# Fitting an antibody to an acidic site on a bacterial PH domain

How does an antibody grip a surface crowded with carboxylates? Acidic side chains are comfortable in water, and burying one is costly unless it receives a hydrogen bond or an opposite charge. Our target, a bacterial Pleckstrin homology domain-containing protein, poses this problem with an acidic loop set beside a strand and helices that mix polar and hydrophobic residues.

Here is the target: MGLLDSLLGNASEVNLEELADELGPILADNEELHLAYKLIRDMFVFTNKRLILIDKQGLTGKKVSYHSIPYKAITHFEVETAGRFDMDSELKLWISGQDKPLVKELKKGTDVVGIQKTIANFML

Here is the starting antibody Fv: VH: EVQLVESGGGLVQPGGSLRLSCAASGFNFVIYPMHWVRQAPGKGLEWVASIIPIIDSTSYADSVKGRFTISADTSKNTAYLQMNSLRAEDTAVYYCARAVARWKKGKGFVYVIDYWGQGTLVTVSS VL: DIQMTQSPSSLSASVGDRVTITCRASQSIGYRLAWYQQKPGKAPKLLIYSASTLQSGVPSRFSGSRSGTDFTLTISSLQPEDFATYYCQQGYFSTMRFTFGQGTKVEIK

Folding the sequences together gives this model.
């Protein structure tokens, strides 16, 4: 099993369709899903229109944040790691018009290389 | 304009090998699922293999598993189908195809081919 | 794997006729069904996706419908350019697999 196989498993169509059904009110007609990455509390969903960050937060995780970020609003990003991407890492995303970056912890086992490649491919 | 151009088809003997190429242009190749679909003379369409280039995730039809390998070169925007141990029943026109998982309100996602190449003929004959 | 059974395998019709082609899935697939048109010597072309949504540029005489696992492609008034072979297709993104029906050839009477 390679790193890429575990990435696809995290983005299984069953999970994506359940997620998409929950997101239905905010998905545009004909919006194309390309990739999704599941983190511990978060999910990165890449569509042809935007990056959607889904973060279960609040008191008991009952609050859910749906942060839609146009790709052109991402000015730069940074991943800091302990020397290898199969270790714990931290992702920072700088969004136009915001003073502080969005910070996401990428625990061991997260496809850090895949996330970086995906953000870069959609930013360009 | 999205374009898919297949090449590499030809006549090959049983047990031989052949590599097909699909040159893509007009879209961000790396993030789109790519497929090979074949059609034997006078027959219907048969899905063969798929790849998502950015994550190098692949899938194969049972009829070709172990004999065919799909790959992609993202620097050349090109998908490949390496066909080994060819048999007469592999004779077909091979189409390169781009797929999308498209959301439709009230219906969910559907996984469809929105663009096809023109195909390249592979003939496996003694 | 899911089997897609098309019927009929061929039909003869005249210009102006209403034509109906059916496709049955071996299990529930929701709306994950597309229709393609293929003319001789040409690549297939997407007509309908999500069971009933017309692809951009497809004439309104084409329509699709779903009843459970039964799917129907209808051409309300057949035109000369509609003589072709039609295929249904299902697929799931998570498996990246497709299954096609065996095709229905629409011929001039």
């Amino acid at each position: 099993m390679g790193l890429l196989d575990s990435l696809l498993g995290n983005a299984s169509e069953v999970n994506l369709e359940e997620l998409a059904d929950e997101l239905g009110p905010i998905l545009a007609d004909n919006e194309e899903l390309h990739l999704a990455y599941k983190l511990i509390r978060d999910m990165f969903v890449f569509t042809n229109k935007r990056l959607i960050l889904i973060d279960k937060q609040g008191l008991t995780g009952k609050k859910v944040s749906y942060h839609s970020i146009p790709y052109k609003a991402i000015t730069h990003f940074e991943v800091e790691t302990a020397g290898r991407f199969d270790m714990d890492s931290e992702l920072k995303l700088w969004i136009s018009g915001q003073d502080k970056p969005l910070v996401k912890e990428l625990k061991k086992g997260t496809d850090v290389v895949g996330i970086q490649k995906t953000i870069a491919n959609f930013m360009l | 304009e999205v374009q898919l151009v297949e090449s590499g088809g030809g006549l090959v003997q049983p047990g031989g090998s052949l590599r097909l190429s699909c040159a893509a242009s007009g879209f961000n190749f790396v993030i789109y699922p790519m497929h090979w679909v074949r059609q034997a003379p006078g027959k219907g369409l048969e899905w063969v293999a798929s790849i998502i280039p950015i994550i190098d995730s692949t899938s194969y039809a049972d009829s070709v598993k172990g004999r065919f390998t799909i790959s992609a070169d993202t620097s050349k925007n090109t998908a490949y189908l390496q066909m080994n141990s060819l048999r007469a029943e592999d004779t077909a026109v091979y189409y390169c195809a781009r797929a999308v998982a498209r959301w439709k309100k009230g219906k969910g996602f559907v996984y469809v081919i929105d663009y096809w190449g023109q195909g390249t003929l592979v003939t496996v004959s003694s | 794997d899911i089997q897609m059974t098309q019927s009929p395998s061929s039909l003869s019709a005249s210009v102006g006729d209403r034509v109906t082609i059916t496709c049955r899935a071996s299990q529930s697939i929701g709306y994950r069904l597309a229709w393609y048109q293929q003319k001789p010597g040409k690549a297939p072309k997407l007509l309908i996706y999500s069971a009933s949504t017309l692809q951009s540029g497809v004439p309104s005489r084409f329509s699709g419908s779903r009843s459970g696992t039964d799917f129907t492609l209808t051409i309300s008034s057949l035109q000369p350019e509609d003589f072709a072979t039609y295929y249904c297709q299902q697929g799931y993104f998570s498996t990246m697999r497709f299954t096609f029906g065996q095709g229905t050839k629409v011929e001039i009477k």

Every structure and binding outcome that follows is a computational prediction, and none has been measured. Antibody residues carry HC for the heavy chain or LC for the light chain, and all others belong to the target. Numbering runs sequentially along each chain, without a standard antibody scheme.

## HC Ile31 to Gln, HC Phe109 to Trp, LC Tyr92 to Phe, LC Phe93 to Pro

These four mutations make predicted binding much weaker. In the starting design, HC Ile31 rests against His34 and Phe122, HC Phe109 against Ala20 and Leu33, and LC Phe93 against Leu16. The variant cannot be placed reliably on the target, so we cannot tell what fails, and we keep the starting design.

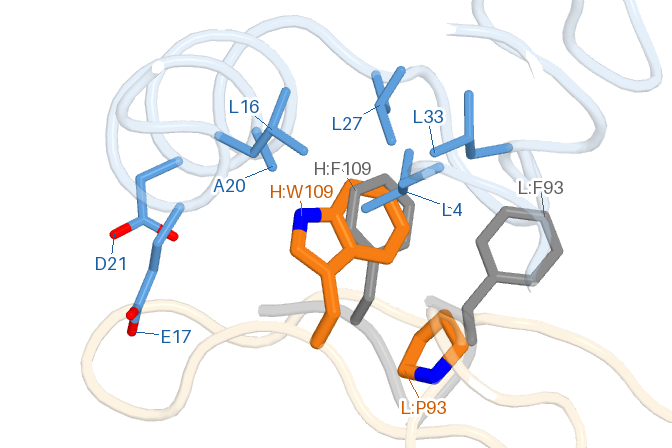
HC Phe109 to Trp and LC Phe93 to Pro, with old side chains gray, new ones orange, and target residues including Leu16, Ala20 and Leu33 blue. In every panel, a dashed line is a polar contact in that particular model; the text counts only contacts that most of the models share.

## HC Ile31 to Phe, HC Arg102 to Lys, LC Tyr92 to Ser, LC Phe93 to Tyr

With these mutations, the modelled complex seems far more loosely bound. HC Arg102 originally forms a salt bridge with Glu32. Lysine keeps the charge, but the new structure is too uncertain to show whether the bridge survives.

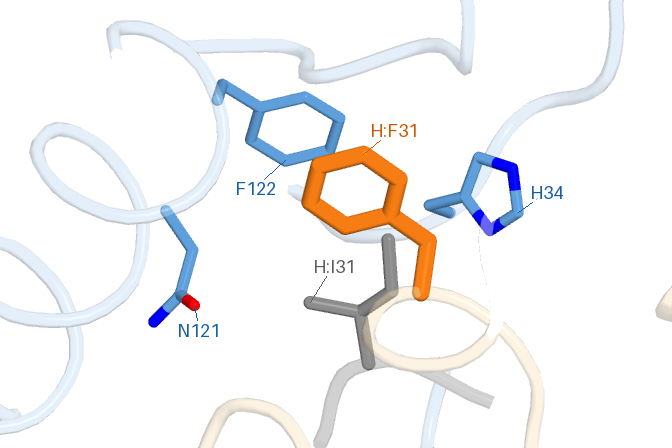
HC Ile31 to Phe beside target His34, Asn121 and Phe122.

## HC Val30 to Ala

Against the running best, HC Val30 to Ala is predicted to be stronger. Valine in this CDR-H1 position presses against Asn121, whereas alanine only grazes it. HC Asn28 gains a hydrogen bond to the Asn121 side chain, and HC Lys104 gains one to Asn30. Perhaps the smaller residue lets the loop settle against the helix. We carry it forward.

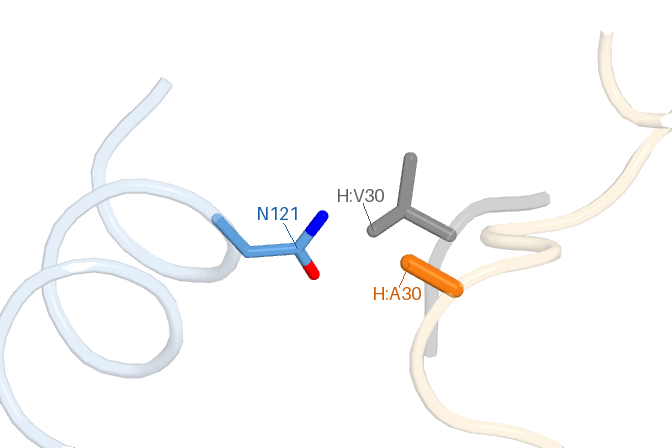
HC Val30 to Ala beside target Asn121.

## HC Ile55 to Phe

HC Ile55 to Phe makes computed binding much weaker. In CDR-H2, isoleucine meets Leu7 and Leu35, while phenylalanine meets Leu35, Tyr37 and Gly114. Those contacts alone do not explain the drop, though a rigid ring may fit this patch poorly. Isoleucine stays.

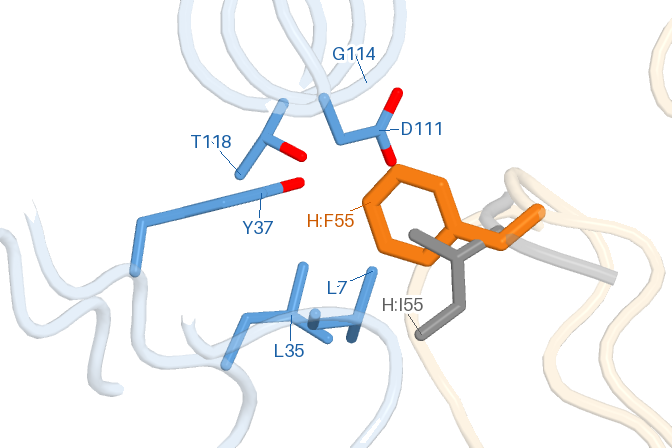
HC Ile55 to Phe among target Leu7, Leu35, Tyr37 and Gly114.

## HC Tyr32 to Trp, HC Ile55 to Leu, LC Tyr92 to Asn, LC Phe93 to Ile

With this set, the predicted complex seems much more loosely bound. All four positions touch the target in the running best, including LC Phe93, which lies against Leu16 and Leu33. The variant has no trustworthy pose, so the cause remains open.

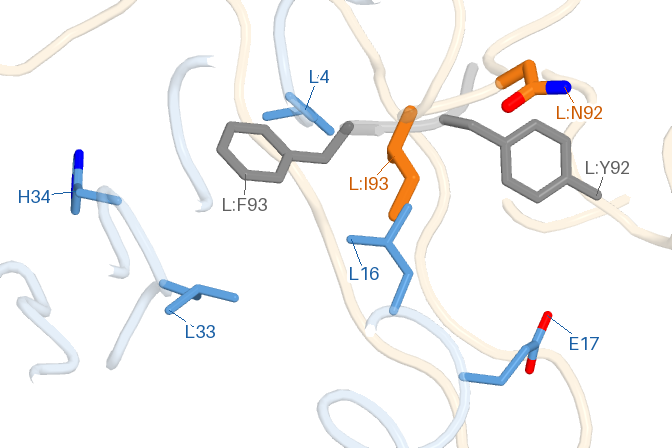
LC Phe93 to Ile and LC Tyr92 to Asn near target Leu16, Glu17 and Leu33.

## HC Pro33 to Tyr, HC Ile54 to Val, HC Val112 to Phe, LC Tyr92 to His

Compared with the running best, this variant is predicted to bind more strongly. HC Pro33 has no stable contact, but tyrosine lies against His34 and hydrogen-bonds to its backbone. HC Val54 keeps Lys117 and releases Asn121, LC His92 still meets Glu17, and HC Phe112 makes no lasting contact.

The new hold on the strand is a plausible explanation, even as HC Tyr32 loses its bond to Glu32, but no mutation is tested alone here. All four go forward.

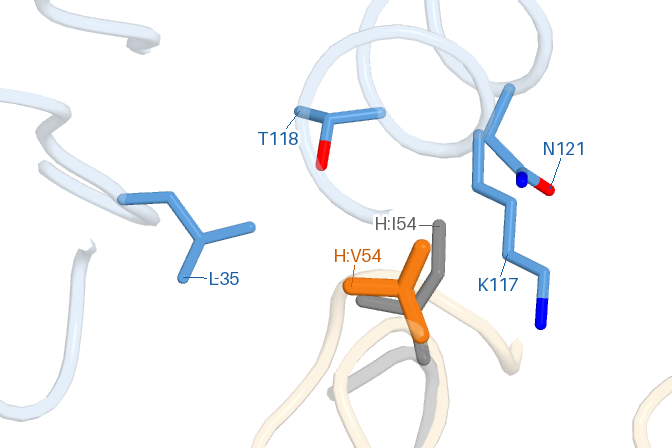
HC Ile54 to Val near target Leu35, Lys117, Thr118 and Asn121.

## HC Asn28 to Thr

HC Asn28 to Thr makes essentially no difference to predicted binding. The hydrogen bond to the Asn121 backbone disappears, while HC Ile31 picks up contact with that residue. The bond may be worth little, or the new packing may compensate. We keep asparagine.

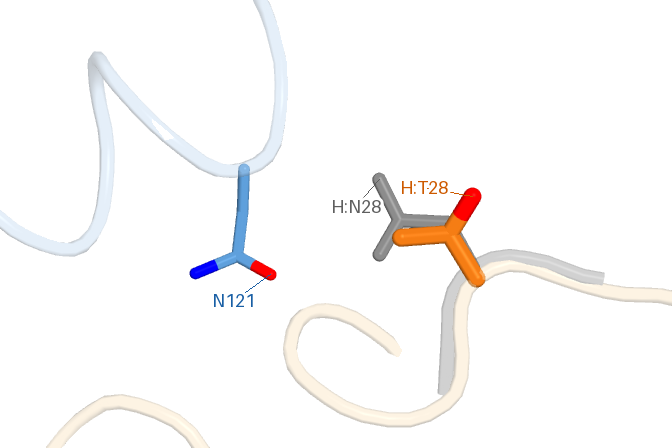
HC Asn28 to Thr beside target Asn121.

## HC Tyr32 to Ile, HC Ala101 to Trp, HC Phe109 to Trp, LC His92 to Thr

With these four mutations, the computed complex seems more loosely bound. Both CDR-H3 tryptophans reach more of the target: HC Trp101 covers Leu4, Ala20 and Leu33, and HC Trp109 adds Gly24 and Leu27. However, HC Ile32 scarcely reaches His34, LC Thr92 leaves Glu17, and LC Phe93 loses Leu33. The added bulk may displace useful contacts, and we set the variant aside.

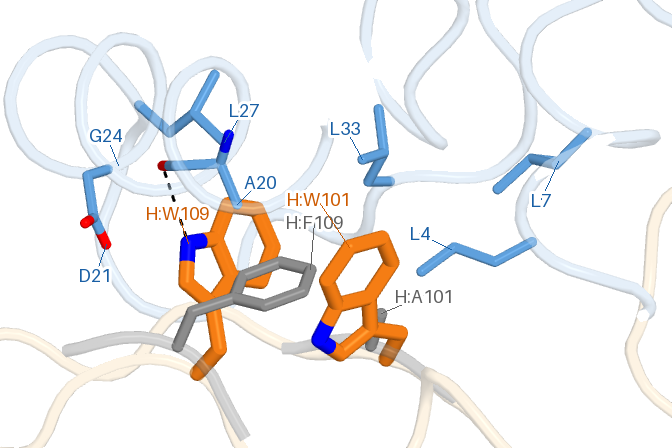
HC Phe109 to Trp and HC Ala101 to Trp among target Leu4, Ala20, Gly24, Leu27 and Leu33.

## HC Ala30 to Thr, HC Ile31 to Phe, HC Tyr32 to Thr, LC His92 to Asn

Against the running best, the prediction for this combination is weaker binding. HC Phe31 keeps His34 and Phe122 and extends to Thr118 and Asn121, but HC Thr32 loses His34. The whole pose moves, and the LC Phe93 backbone loses its bond to Glu17. We cannot single out a culprit.

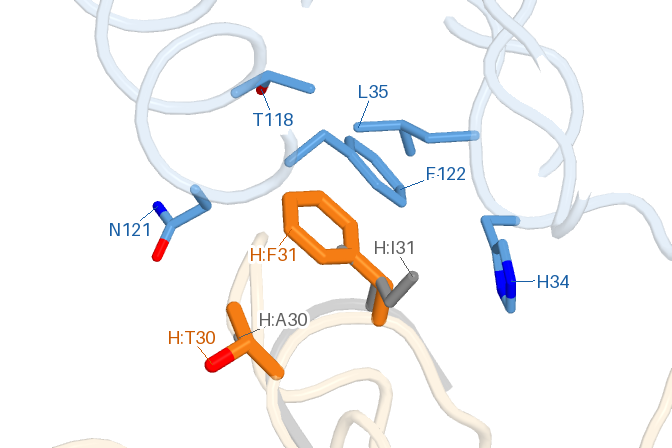
HC Ile31 to Phe and HC Ala30 to Thr near target His34, Thr118, Asn121 and Phe122.

## HC Ala30 to Val, HC Ile31 to Phe

This pair makes modelled binding much weaker. HC Ala30 sits against Asn121 in the running best, while valine hardly reaches it. HC Phe31 trades packing against His34 for Asn48, and HC Val54 loses Lys117. The result agrees with the earlier preference for alanine, although the ring may contribute too.

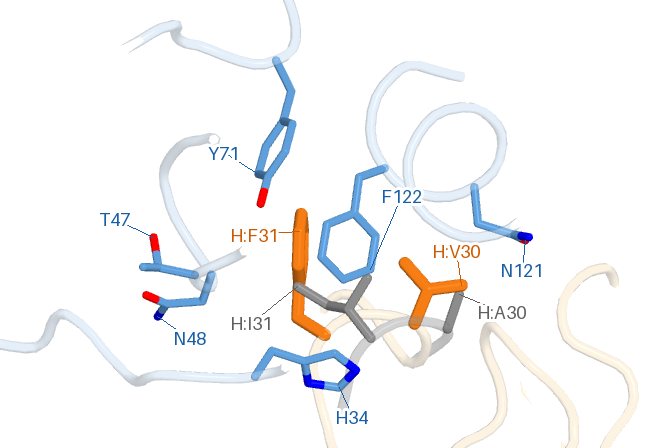
HC Ile31 to Phe and HC Ala30 to Val near target His34, Asn48, Asn121 and Phe122, with the old binder laid onto the new pose.

## HC Ala30 to Ile, HC Ile31 to Asn

With these two mutations, the predicted complex seems far more loosely bound. HC Ile30 keeps contact with Asn121, and HC Asn31 adds a hydrogen bond to it but stops packing against His34. The polar bond may be a poor exchange for hydrophobic contact, or branching at HC position 30 may again be costly. Neither mutation is kept.

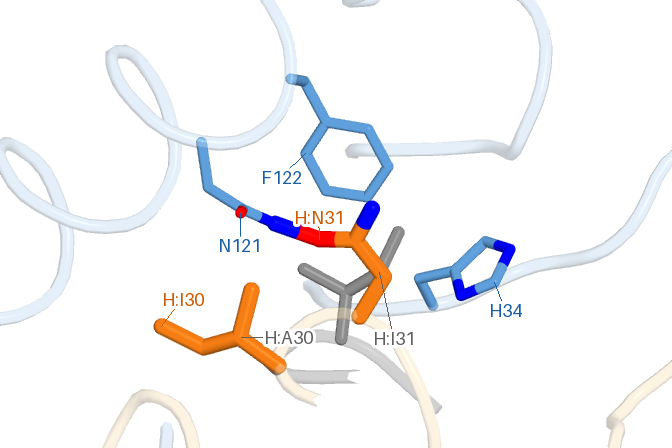
HC Ile31 to Asn and HC Ala30 to Ile beside target His34, Asn121 and Phe122.

## HC Ser57 to Arg, LC Tyr31 to Asn

Relative to the running best, this pair is computed to be stronger. Neither original residue has a steady contact. Afterwards HC Arg57 just brushes Glu13, and LC Asn31 still has none. Elsewhere, HC Ile55 gains Gly114, HC Lys104 settles against Asp29, and LC Ser94 bonds to the Leu16 backbone.

Extra positive charge near an acidic surface may help, but the direct contacts do not settle the reason. Both mutations go forward.

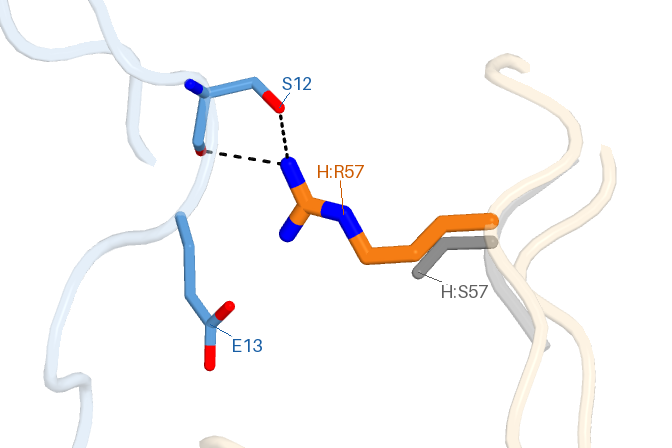
HC Ser57 to Arg near target Ser12 and Glu13.

## HC Tyr32 to Gln

HC Tyr32 to Gln leaves expected binding about the same. Tyrosine leans on His34, while glutamine only skims it. The ring appears dispensable here, perhaps because HC Ile31 and HC Tyr33 also cover that histidine. Tyrosine stays.

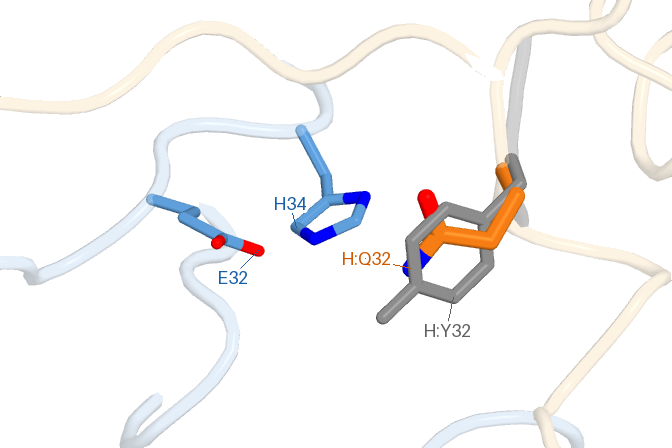
HC Tyr32 to Gln beside target Glu32 and His34.

## HC Asn28 to Ser

With HC Asn28 to Ser, the modelled complex seems about as tightly bound. Like threonine, serine gives up the bond to the Asn121 backbone, which suggests that this bond contributes little. The running best is unchanged.

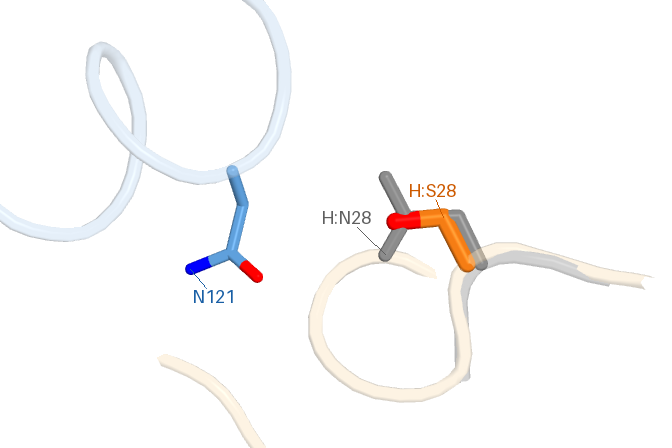
HC Asn28 to Ser beside target Asn121.

## LC His92 to Tyr

Against the running best, LC His92 to Tyr is predicted to be roughly equivalent. Restoring the original tyrosine loosens contact with Glu17 at no clear cost. Histidine stays, but the earlier four-mutation gain probably owes more to the heavy chain.

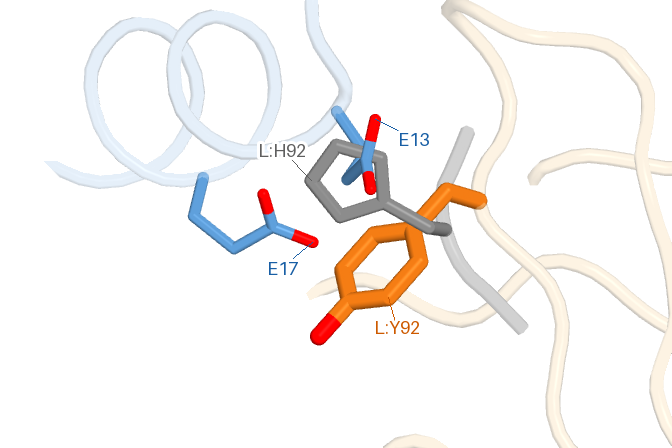
LC His92 to Tyr near target Glu13 and Glu17.

## HC Tyr33 to Lys, HC Arg102 to Glu

Together these mutations make predicted binding weaker. HC Lys33 keeps the bond to the His34 backbone but loses the ring's packing. HC Glu102 replaces the salt bridge to Glu32 with two neighbouring negative charges. Repulsion is a likely cost, though we cannot separate it from the lost packing.

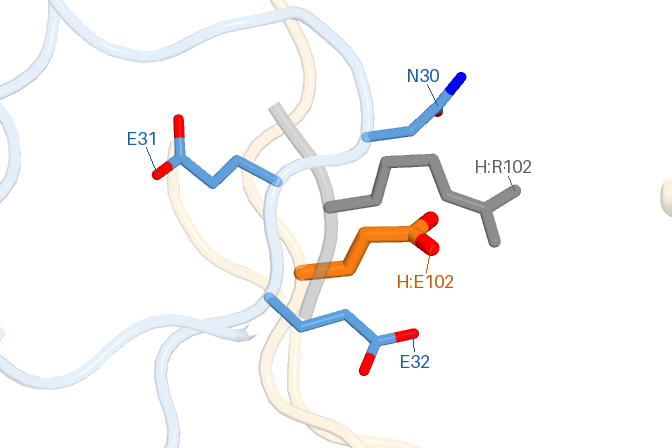
HC Arg102 to Glu beside target Asn30, Glu31 and Glu32.

## HC Arg102 to Pro

With HC Arg102 to Pro, the computed complex seems much more loosely bound. Arginine holds Asn30 and Glu32, whereas proline ends up against Leu16 in an altered pose, and HC Tyr33 loses its grip on His34. Proline removes the charge and restricts the backbone, and either effect could matter. Arginine stays.

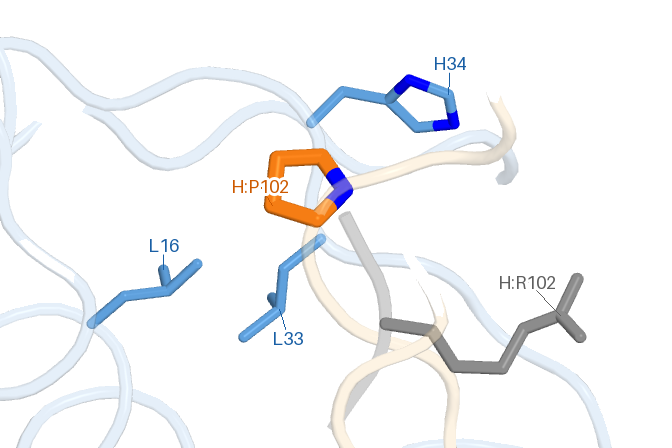
HC Arg102 to Pro near target Leu16, Leu33 and His34, with the old binder laid onto the new pose.

## What this target wants from a binder

The overall best design carries HC Val30 to Ala, HC Pro33 to Tyr, HC Ile54 to Val, HC Ser57 to Arg, HC Val112 to Phe, LC Tyr31 to Asn and LC Tyr92 to His. It is predicted to bind far more strongly than the start, with a confidently modelled interface.

Here is its sequence: VH: EVQLVESGGGLVQPGGSLRLSCAASGFNFAIYYMHWVRQAPGKGLEWVASIIPVIDRTSYADSVKGRFTISADTSKNTAYLQMNSLRAEDTAVYYCARAVARWKKGKGFVYFIDYWGQGTLVTVSS VL: DIQMTQSPSSLSASVGDRVTITCRASQSIGNRLAWYQQKPGKAPKLLIYSASTLQSGVPSRFSGSRSGTDFTLTISSLQPEDFATYYCQQGHFSTMRFTFGQGTKVEIK

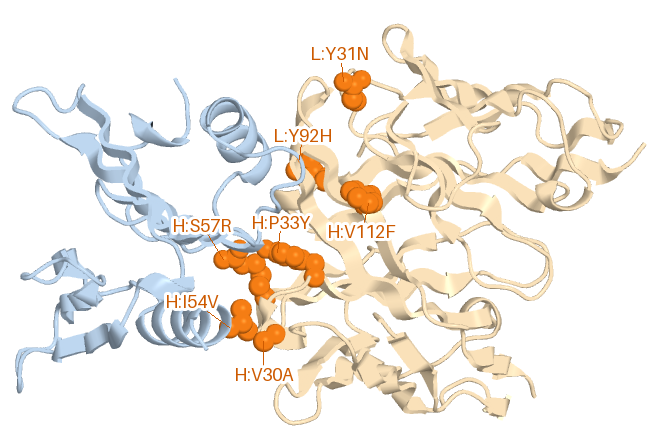
The final complex, with the target pale blue, the binder pale orange, and side chains that differ from the start as orange spheres.

The predictions favor meeting the target's acids with positive charge: HC Arg102 at Glu32, HC Lys104 at Asp29 and LC Arg32 at Asp21. Backbone hydrogen bonds from HC Ala101 and HC Trp103 fasten CDR-H3 along the acidic loop, while LC Ser94 bonds to the stretch from Asn15 to Glu17.

Around that polar core, they favor closely fitted packing. HC Ile31 and HC Tyr33 cover His34, aliphatic HC Ile55 meets Leu35, and the rings of HC Phe109 and LC Phe93 share Leu33. HC position 30 does best with a small alanine, while HC positions 28 and 32 and LC position 92 tolerate the single mutations tried.

The predictions argue against phenylalanine at HC position 55 and proline at HC position 102. Glutamate at HC position 102, replacements for HC Ile31 and extra CDR-H3 tryptophans also look unfavorable, though they appear only in combinations. On this surface, a larger side chain that touches more of the target does not by itself promise stronger predicted binding.